# Changing a minibinder for a Ferroplasma Panacea domain protein

The target is an antitoxin SocA-like Panacea domain-containing protein from Ferroplasma.

Target sequence: MSKDIKKLIAYFNYLGIKFNINSFEERFQIQKIAFILKTMGMELNYNFHLWKHRPYSSSLAKDYYDINNDNHNFNNSGYIIPEREKIILDKFINIFDTNIIQMESASTIMLLNLTYEDVELVEKKMKEIKPHLSDMDIINGQNKAKELLFKDEFLTDELKSEMMEWDNID

Starting binder: MFLRELKKVAKFKDLELKKEIADDLKQRYDNIIEDHLKSVEDPEDKKIAQKNYDKFIELYNKIKSQ

Co-folded model of the target and the binder:
């Protein structure tokens, strides 16, 4: 079992999210959450790219299929989460809780934002590739993606004020 | 997004907080941008992604030199 997959299993347990690989949607939920955590600063050696309109890492997929082939349940990996990593996980919970739609919207927006800086262009591309998401889902995803970039200790009144002016700045 | 947010951070008056936030943003951008650039097939999109990263680094260096 690789070091990074042991970490990820422990993170899912901490988040209260089941680590399942039985369906396409469950596998891509693992991909989305891992990508979000990596963007938030978690040390994970998975390389993500846009695949079928979703973030995807083939090395992550290999890791969770390897565990399944060893007939291991995705239970406790034995990895002890240090306090620094718990801070990231607590922020994830504060932003998303268990809202799958917000995770999908934010993760896809984060991936698009690695190429495009124009907010209106990103929103247009989101409507094209994720037609099931409402305009509000996309707007909320943009705001959640911005919240992921800043540690709680950086969230001063000054930064919070700048975050509230998103539409006027862009 | 990273460039957009760094532009907002550049306006902060607290010099030490500004530099600390810039360092954190750079670390996270560095963690994911190289893999993204390798995976982008459209050469125009690759140029856009590289240009935005280069602009981010330029602003980052300006902040760090204050």
């Amino acid at each position: 079992m690789s070091k990074d997959i042991k970490k990820l299993i422990a993170y899912f347990n901490y988040l209260g999210i089941k680590f399942n690989i039985n369906s396409f949607e469950e596998r891509f939920q693992i991909q989305k959450i891992a990508f979000i955590l990596k963007t938030m600063g978690m040390e994970l050696n998975y390389n993500f790219h846009l695949w079928k309109h979703r973030p995807y890492s083939s090395s992550l997929a290999k890791d969770y299929y390897d565990i399944n082939n060893d007939n291991h349940n995705f239970n406790n990996s034995g990895y002890i989460i240090p306090e620094r990593e718990k801070i990231i996980l607590d922020k994830f919970i504060n932003i998303f809780d268990t809202n799958i739609i917000q995770m999908e919207s934010a993760s896809t927006i984060m991936l698009l934002n690695l190429t495009y800086e124009d907010v209106e262009l990103v929103e247009k591309k989101m409507k094209e590739i994720k037609p099931h998401l409402s305009d509000m889902d996309i707007i909320n995803g943009q705001n959640k993606a911005k919240e992921l970039l800043f540690k709680d200790e950086f969230l001063t009144d000054e930064l919070k004020s700048e975050m509230m002016e998103w539409d006027n700045i862009d | 997004m990273f460039l957009r947010e760094l532009k907002k951070v550049a306006k902060f008056k607290d010099l030490e907080l500004k530099k600390e936030i810039a360092d954190d943003l750079k670390q996270r951008y560095d963690n994911i941008i190289e893999d993204h650039l390798k995976s982008v097939e459209d050469p125009e999109d690759k140029k856009i992604a590289q240009k935005n990263y280069d602009k981010f680094i330029e602003l980052y260096n300006k902040i760090k030199s204050q």

All structures and binding changes described here are a computer model's predictions, not experimental observations.

Candidate 1. With the starting binder as the reference, what does A49K do in helix 3? Result: The calculation strongly disfavors it. Alanine rests against target T115. Lysine also reaches target L114, but binder H36 loses its hydrogen bond to T115 and binder D45 loses contact with that residue. The long, charged side chain probably crowds a snug spot.

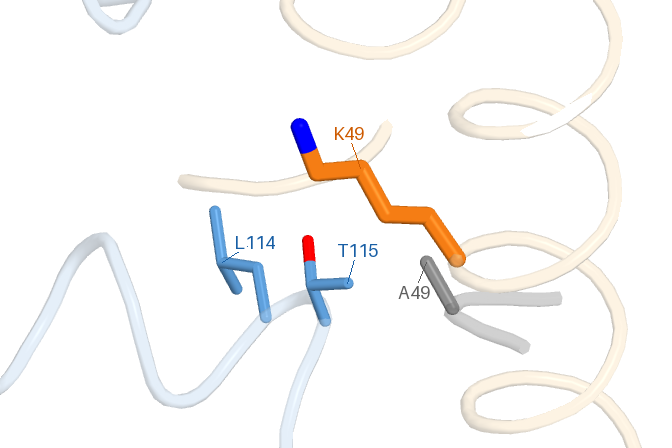
A49K beside target L114 and T115, with the old side chain gray, the new one orange and target residues blue. Only one of the repeated predictions is pictured each time, with dashes for its possible hydrogen bonds; the description keeps to bonds found in a majority of the models.

Candidate 2. How do E20K and L25F, both in helix 2, fare? Result: The pair ranks higher and becomes the reference. Position 20 still meets target F154, and position 25 still meets target L149 and F150. An aromatic ring may fill this hydrophobic patch better than leucine, though neither change is tested alone.

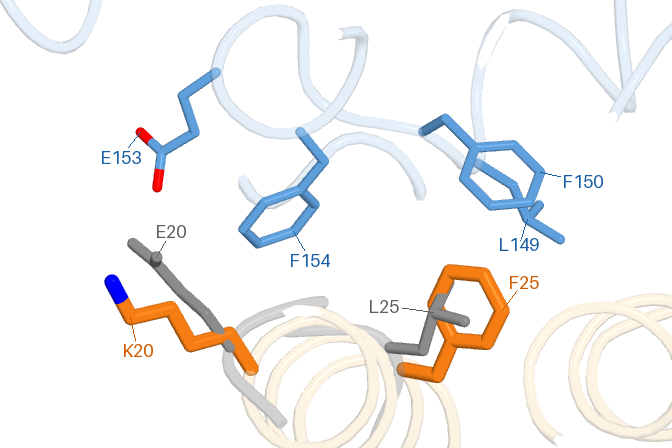
L25F and E20K with target L149, F150, E153 and F154.

Candidate 3. What follows from M1E at the N-terminus, F12M in a loop and S39Y in helix 2? Result: The set is disfavored by the calculation. Glutamate adds a hydrogen bond to target N113 but loses methionine's backbone bond to target E117. Of target E158, L159, E162 and W166, position 12 keeps only L159, while position 39 stays against target H49. The smaller hydrophobic footprint is one possible cost.

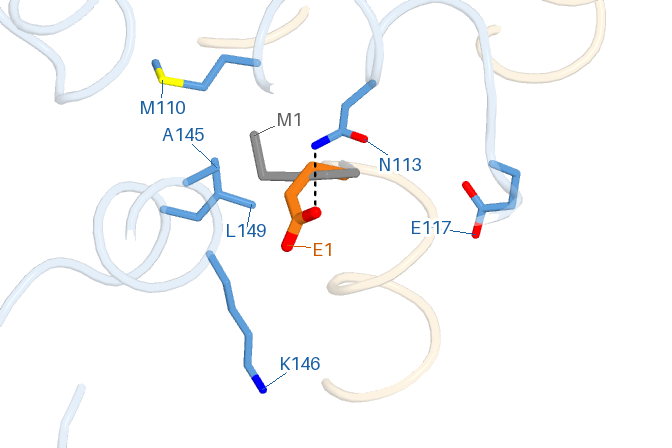
M1E with target N113, E117, A145, K146 and L149.

Candidate 4. What about F2I and E5K in helix 1, plus D24E in helix 2? Result: This candidate ranks far lower, and the model cannot place it reliably. In the reference, binder F2 touches target L149, binder E5 lies against target K146, and binder D24 forms a salt bridge with target K151. Lysine at position 5 might repel K146, but there are no trustworthy new contacts to check.

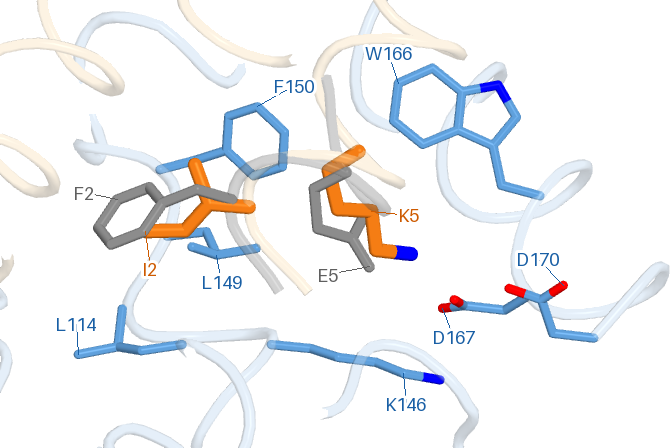
E5K and F2I with target K146, L149 and F150.

Candidate 5. Where does the combination of E5Y, I21V and R28L rank? Result: It is about level with the reference, which stays. Leucine gives up arginine's hydrogen bonds to the target backbone at T39, L148 and L149. Tyrosine gains hydrogen bonds to target Q142 and D167, and valine touches target F150 as well as F154. Gains and losses may cancel.

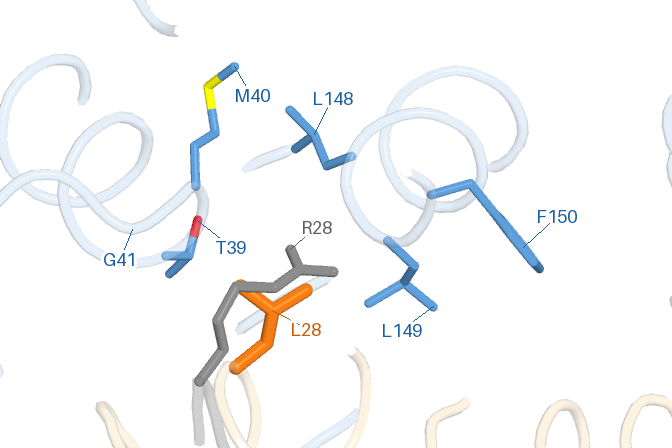
R28L with target T39, M40, L148 and L149.

Candidate 6. What happens with M1D and, in helix 3, D45Y? Result: The calculation disfavors them heavily. Aspartate retains only a contact with target N113, losing methionine's backbone bonds and its contacts with target A145 and L149. Tyrosine lacks D45's hydrogen bond to target Y116. Binder R4 also loses its salt bridge to target E117, suggesting a loosened N-terminus.

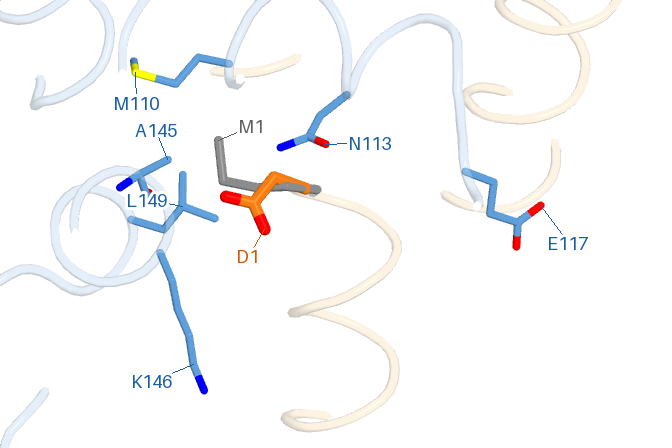
M1D with target N113, E117, A145 and L149.

Candidate 7. How does R4Y in helix 1 compare? Result: It ranks lower. Tyrosine keeps a backbone bond to target E117 and a contact with target V119. It loses the E117 salt bridge, along with hydrogen bonds to E117's backbone and target N113. Arginine's charge and multiple hydrogen-bond donors appear well suited here.

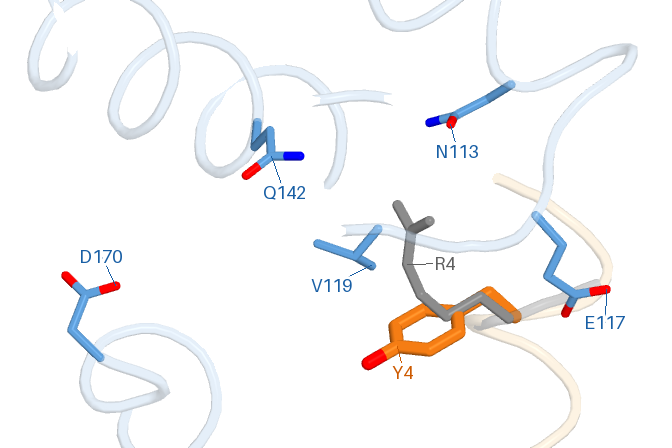
R4Y with target N113, E117 and V119.

Candidate 8. What do I32V and S39Q do in helix 2? Result: The ranking is essentially unchanged, and neither is adopted. Valine touches target K38 and L114 as isoleucine does, and glutamine takes serine's place against target H49. The preserved contacts fit the flat outcome.

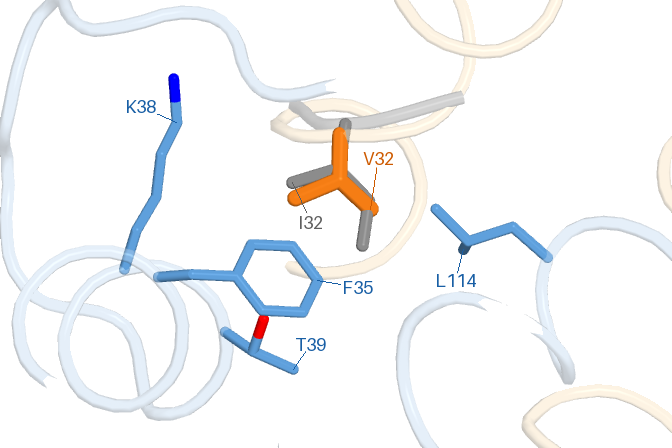
I32V with target F35, K38, T39 and L114.

Candidate 9. And if I32V comes with D14N in a loop and D24I in helix 2? Result: The calculation favors the trio, which becomes the reference. Asparagine grazes target E162, where aspartate had no stable partner. Position 24 loses its target contacts, including the K151 salt bridge, and valine keeps only target L114. Binder M1 and F2 gain contact with target F150. Removing two negative charges may suit this acidic target, but the contacts offer no clear explanation.

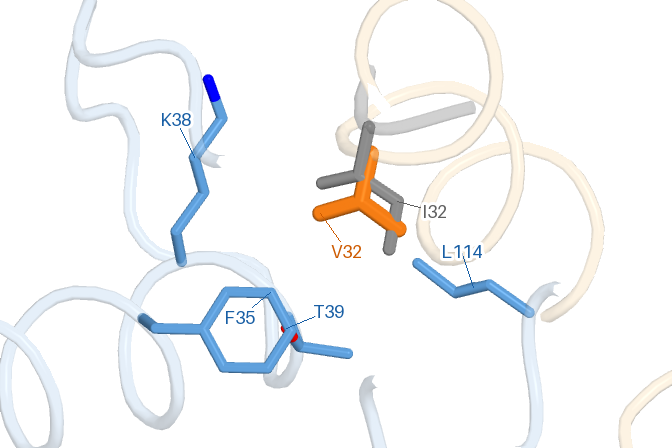
I32V beside target F35, K38, T39 and L114.

Candidate 10. How do F12R, I24E and A49L fare together? Result: They rank much lower. Arginine trades phenylalanine's contacts with target L159 and E162 for a faint one with M163. Position 24 still has no stable partner, and leucine stays against target T115. Crowding at position 49 would echo candidate 1, though the lost ring at 12 could also matter.

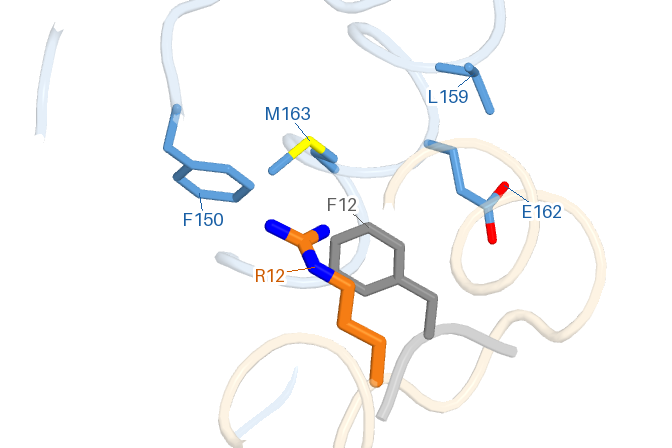
F12R with target F150, L159, E162 and M163.

Candidate 11. What is the effect of L17I with S39Q, both in helix 2? Result: The pair is disfavored by the calculation. Glutamine adds a hydrogen bond to target H49, position 17 shifts from target E158 to L159, and binder R28 loses a salt bridge to target D152. Since S39Q is tolerated in candidate 8, suspicion falls tentatively on L17I.

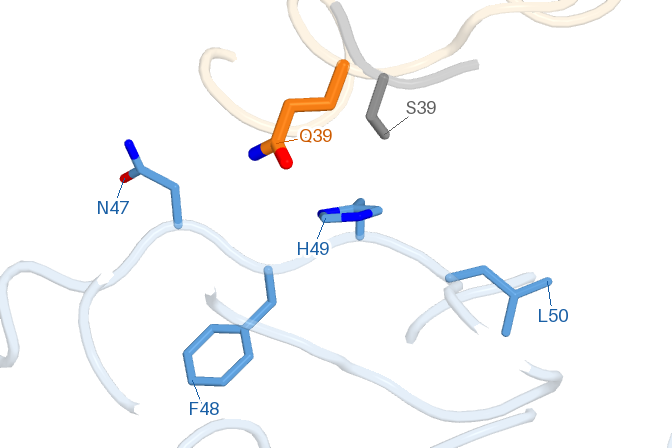
S39Q with target N47, F48, H49 and L50.

Candidate 12. Where do M1F, K20R and D35Y place the binder? Result: They place it lower in the ranking. Arginine sits more firmly against target F154, and tyrosine extends from target N47 to F48 and H49. However, position 1 loses target F150 and its backbone bond to target N113, and binder R4 loses its salt bridge to target E117. A disturbed N-terminus may outweigh the added contact.

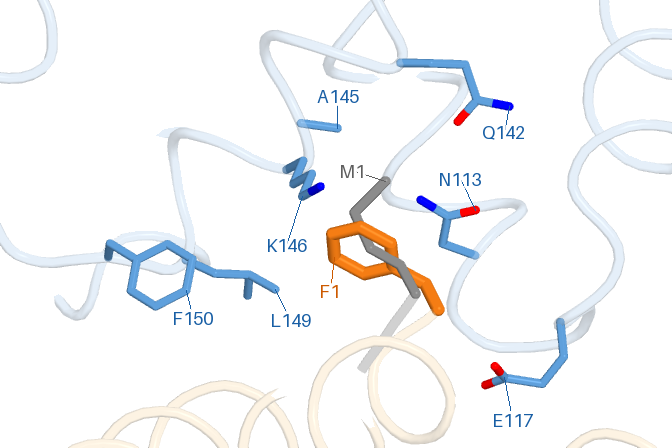
M1F with target N113, E117, A145, L149 and F150.

Candidate 13. What does E5P do in helix 1? Result: It is strongly disfavored by the calculation. Glutamate lies against target K146 and F150, whereas proline touches only target L149, and the contacts of binder M1 and F2 rearrange. Proline lacks a backbone NH and may distort the helix. Charge loss alone seems a weaker explanation, given candidate 5's tyrosine.

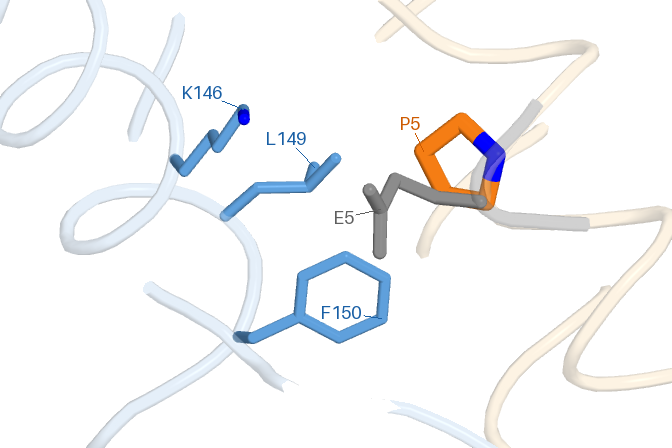
E5P with target K146, L149 and F150.

Candidate 14. How does R4L combine with H36Y in helix 2? Result: The combination ranks lower. Tyrosine keeps histidine's hydrogen bond to target T115 and adds contacts with target L50 and L111. Leucine only brushes target E117, losing all of arginine's bonds to it, and binder F2 and L3 lose their backbone bonds there too. As in candidate 7, removing arginine looks costly.

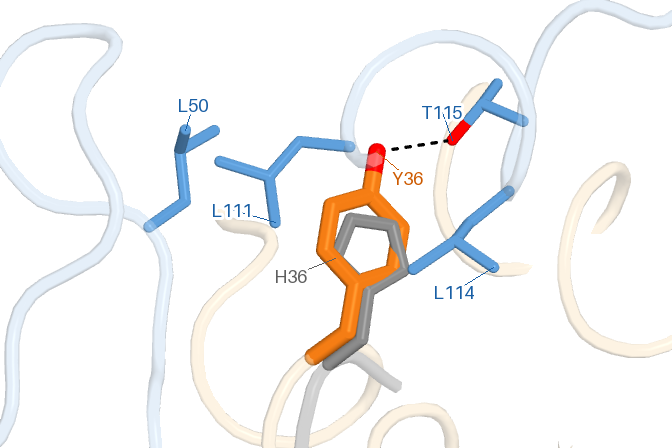
H36Y with target L50, L111, L114 and T115.

Candidate 15. What if H36Y is paired with D45Q? Result: The calculation disfavors this pairing. Tyrosine again adds target L111, while glutamine keeps the hydrogen bond to target Y116 but loses aspartate's close packing against it. These modest differences do not reveal which change is responsible.

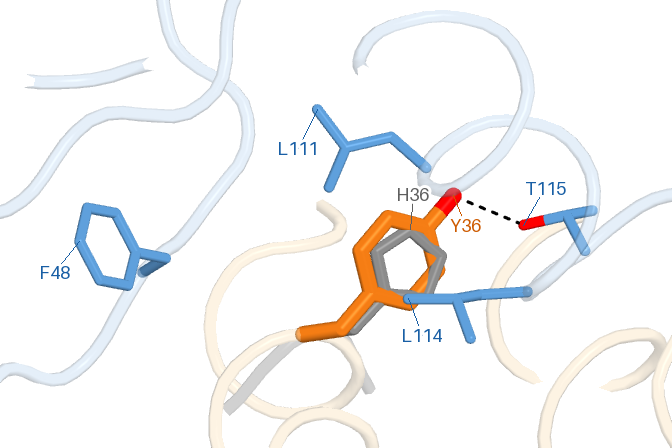
H36Y with target F48, L111, L114 and T115.

Candidate 16. What comes of I21A in helix 2? Result: It ranks higher and is kept. Isoleucine touches target L155, while alanine touches both F154 and L155. Binder N31 gains a hydrogen bond to the backbone of target T39, and binder I33 reaches target L114. The smaller side chain may let the helix settle closer.

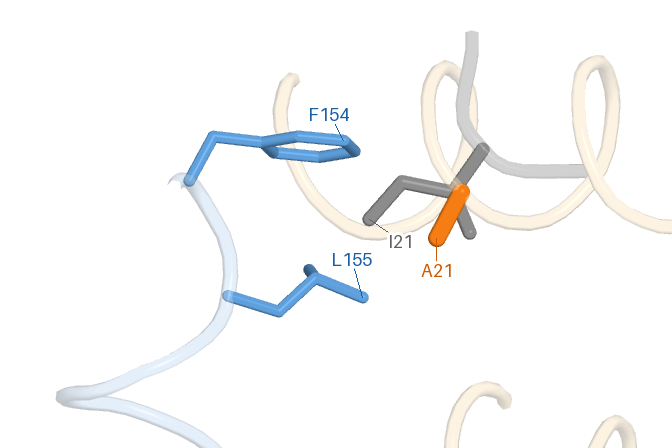
I21A with target F154 and L155.

The best design carries D14N, E20K, I21A, D24I, L25F and I32V. It ranks far above the start, with a confidently predicted interface.

Final binder: MFLRELKKVAKFKNLELKKKAADIFKQRYDNVIEDHLKSVEDPEDKKIAQKNYDKFIELYNKIKSQ

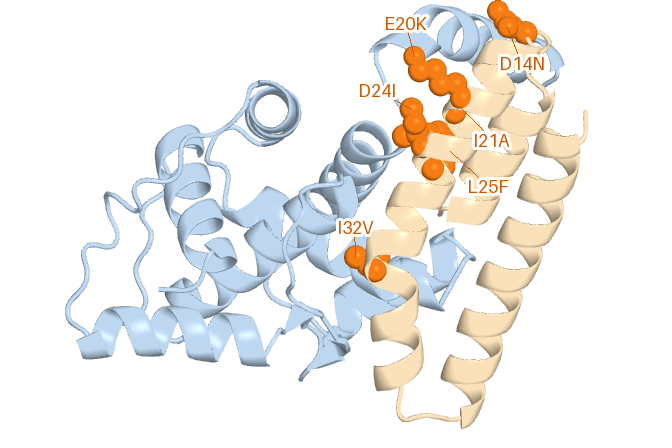
The final complex, with the target pale blue, the binder pale orange and side chains that differ from the start as orange spheres.

What does this target want from a binder? The predictions favor an N-terminus held against target N113 and E117, with methionine at binder position 1 and arginine at 4 supplying a salt bridge. They favor hydrophobic cover for target L149, F150, F154 and L155, provided by binder F2, F12, L17, F25 and a small A21. Binder R28 adds polar links to target L149 and D152. Around target L114, T115 and Y116, they favor nonpolar contact from binder Y29 and V32, hydrogen bonds from H36, D45 and N52, and a small residue at 49.

The clearest things to avoid are lysine at binder position 49, proline at 5 and loss of arginine at 4. Replacing M1, F12 or H36, or putting leucine at 49, also accompanies lower predicted binding, but only alongside other changes.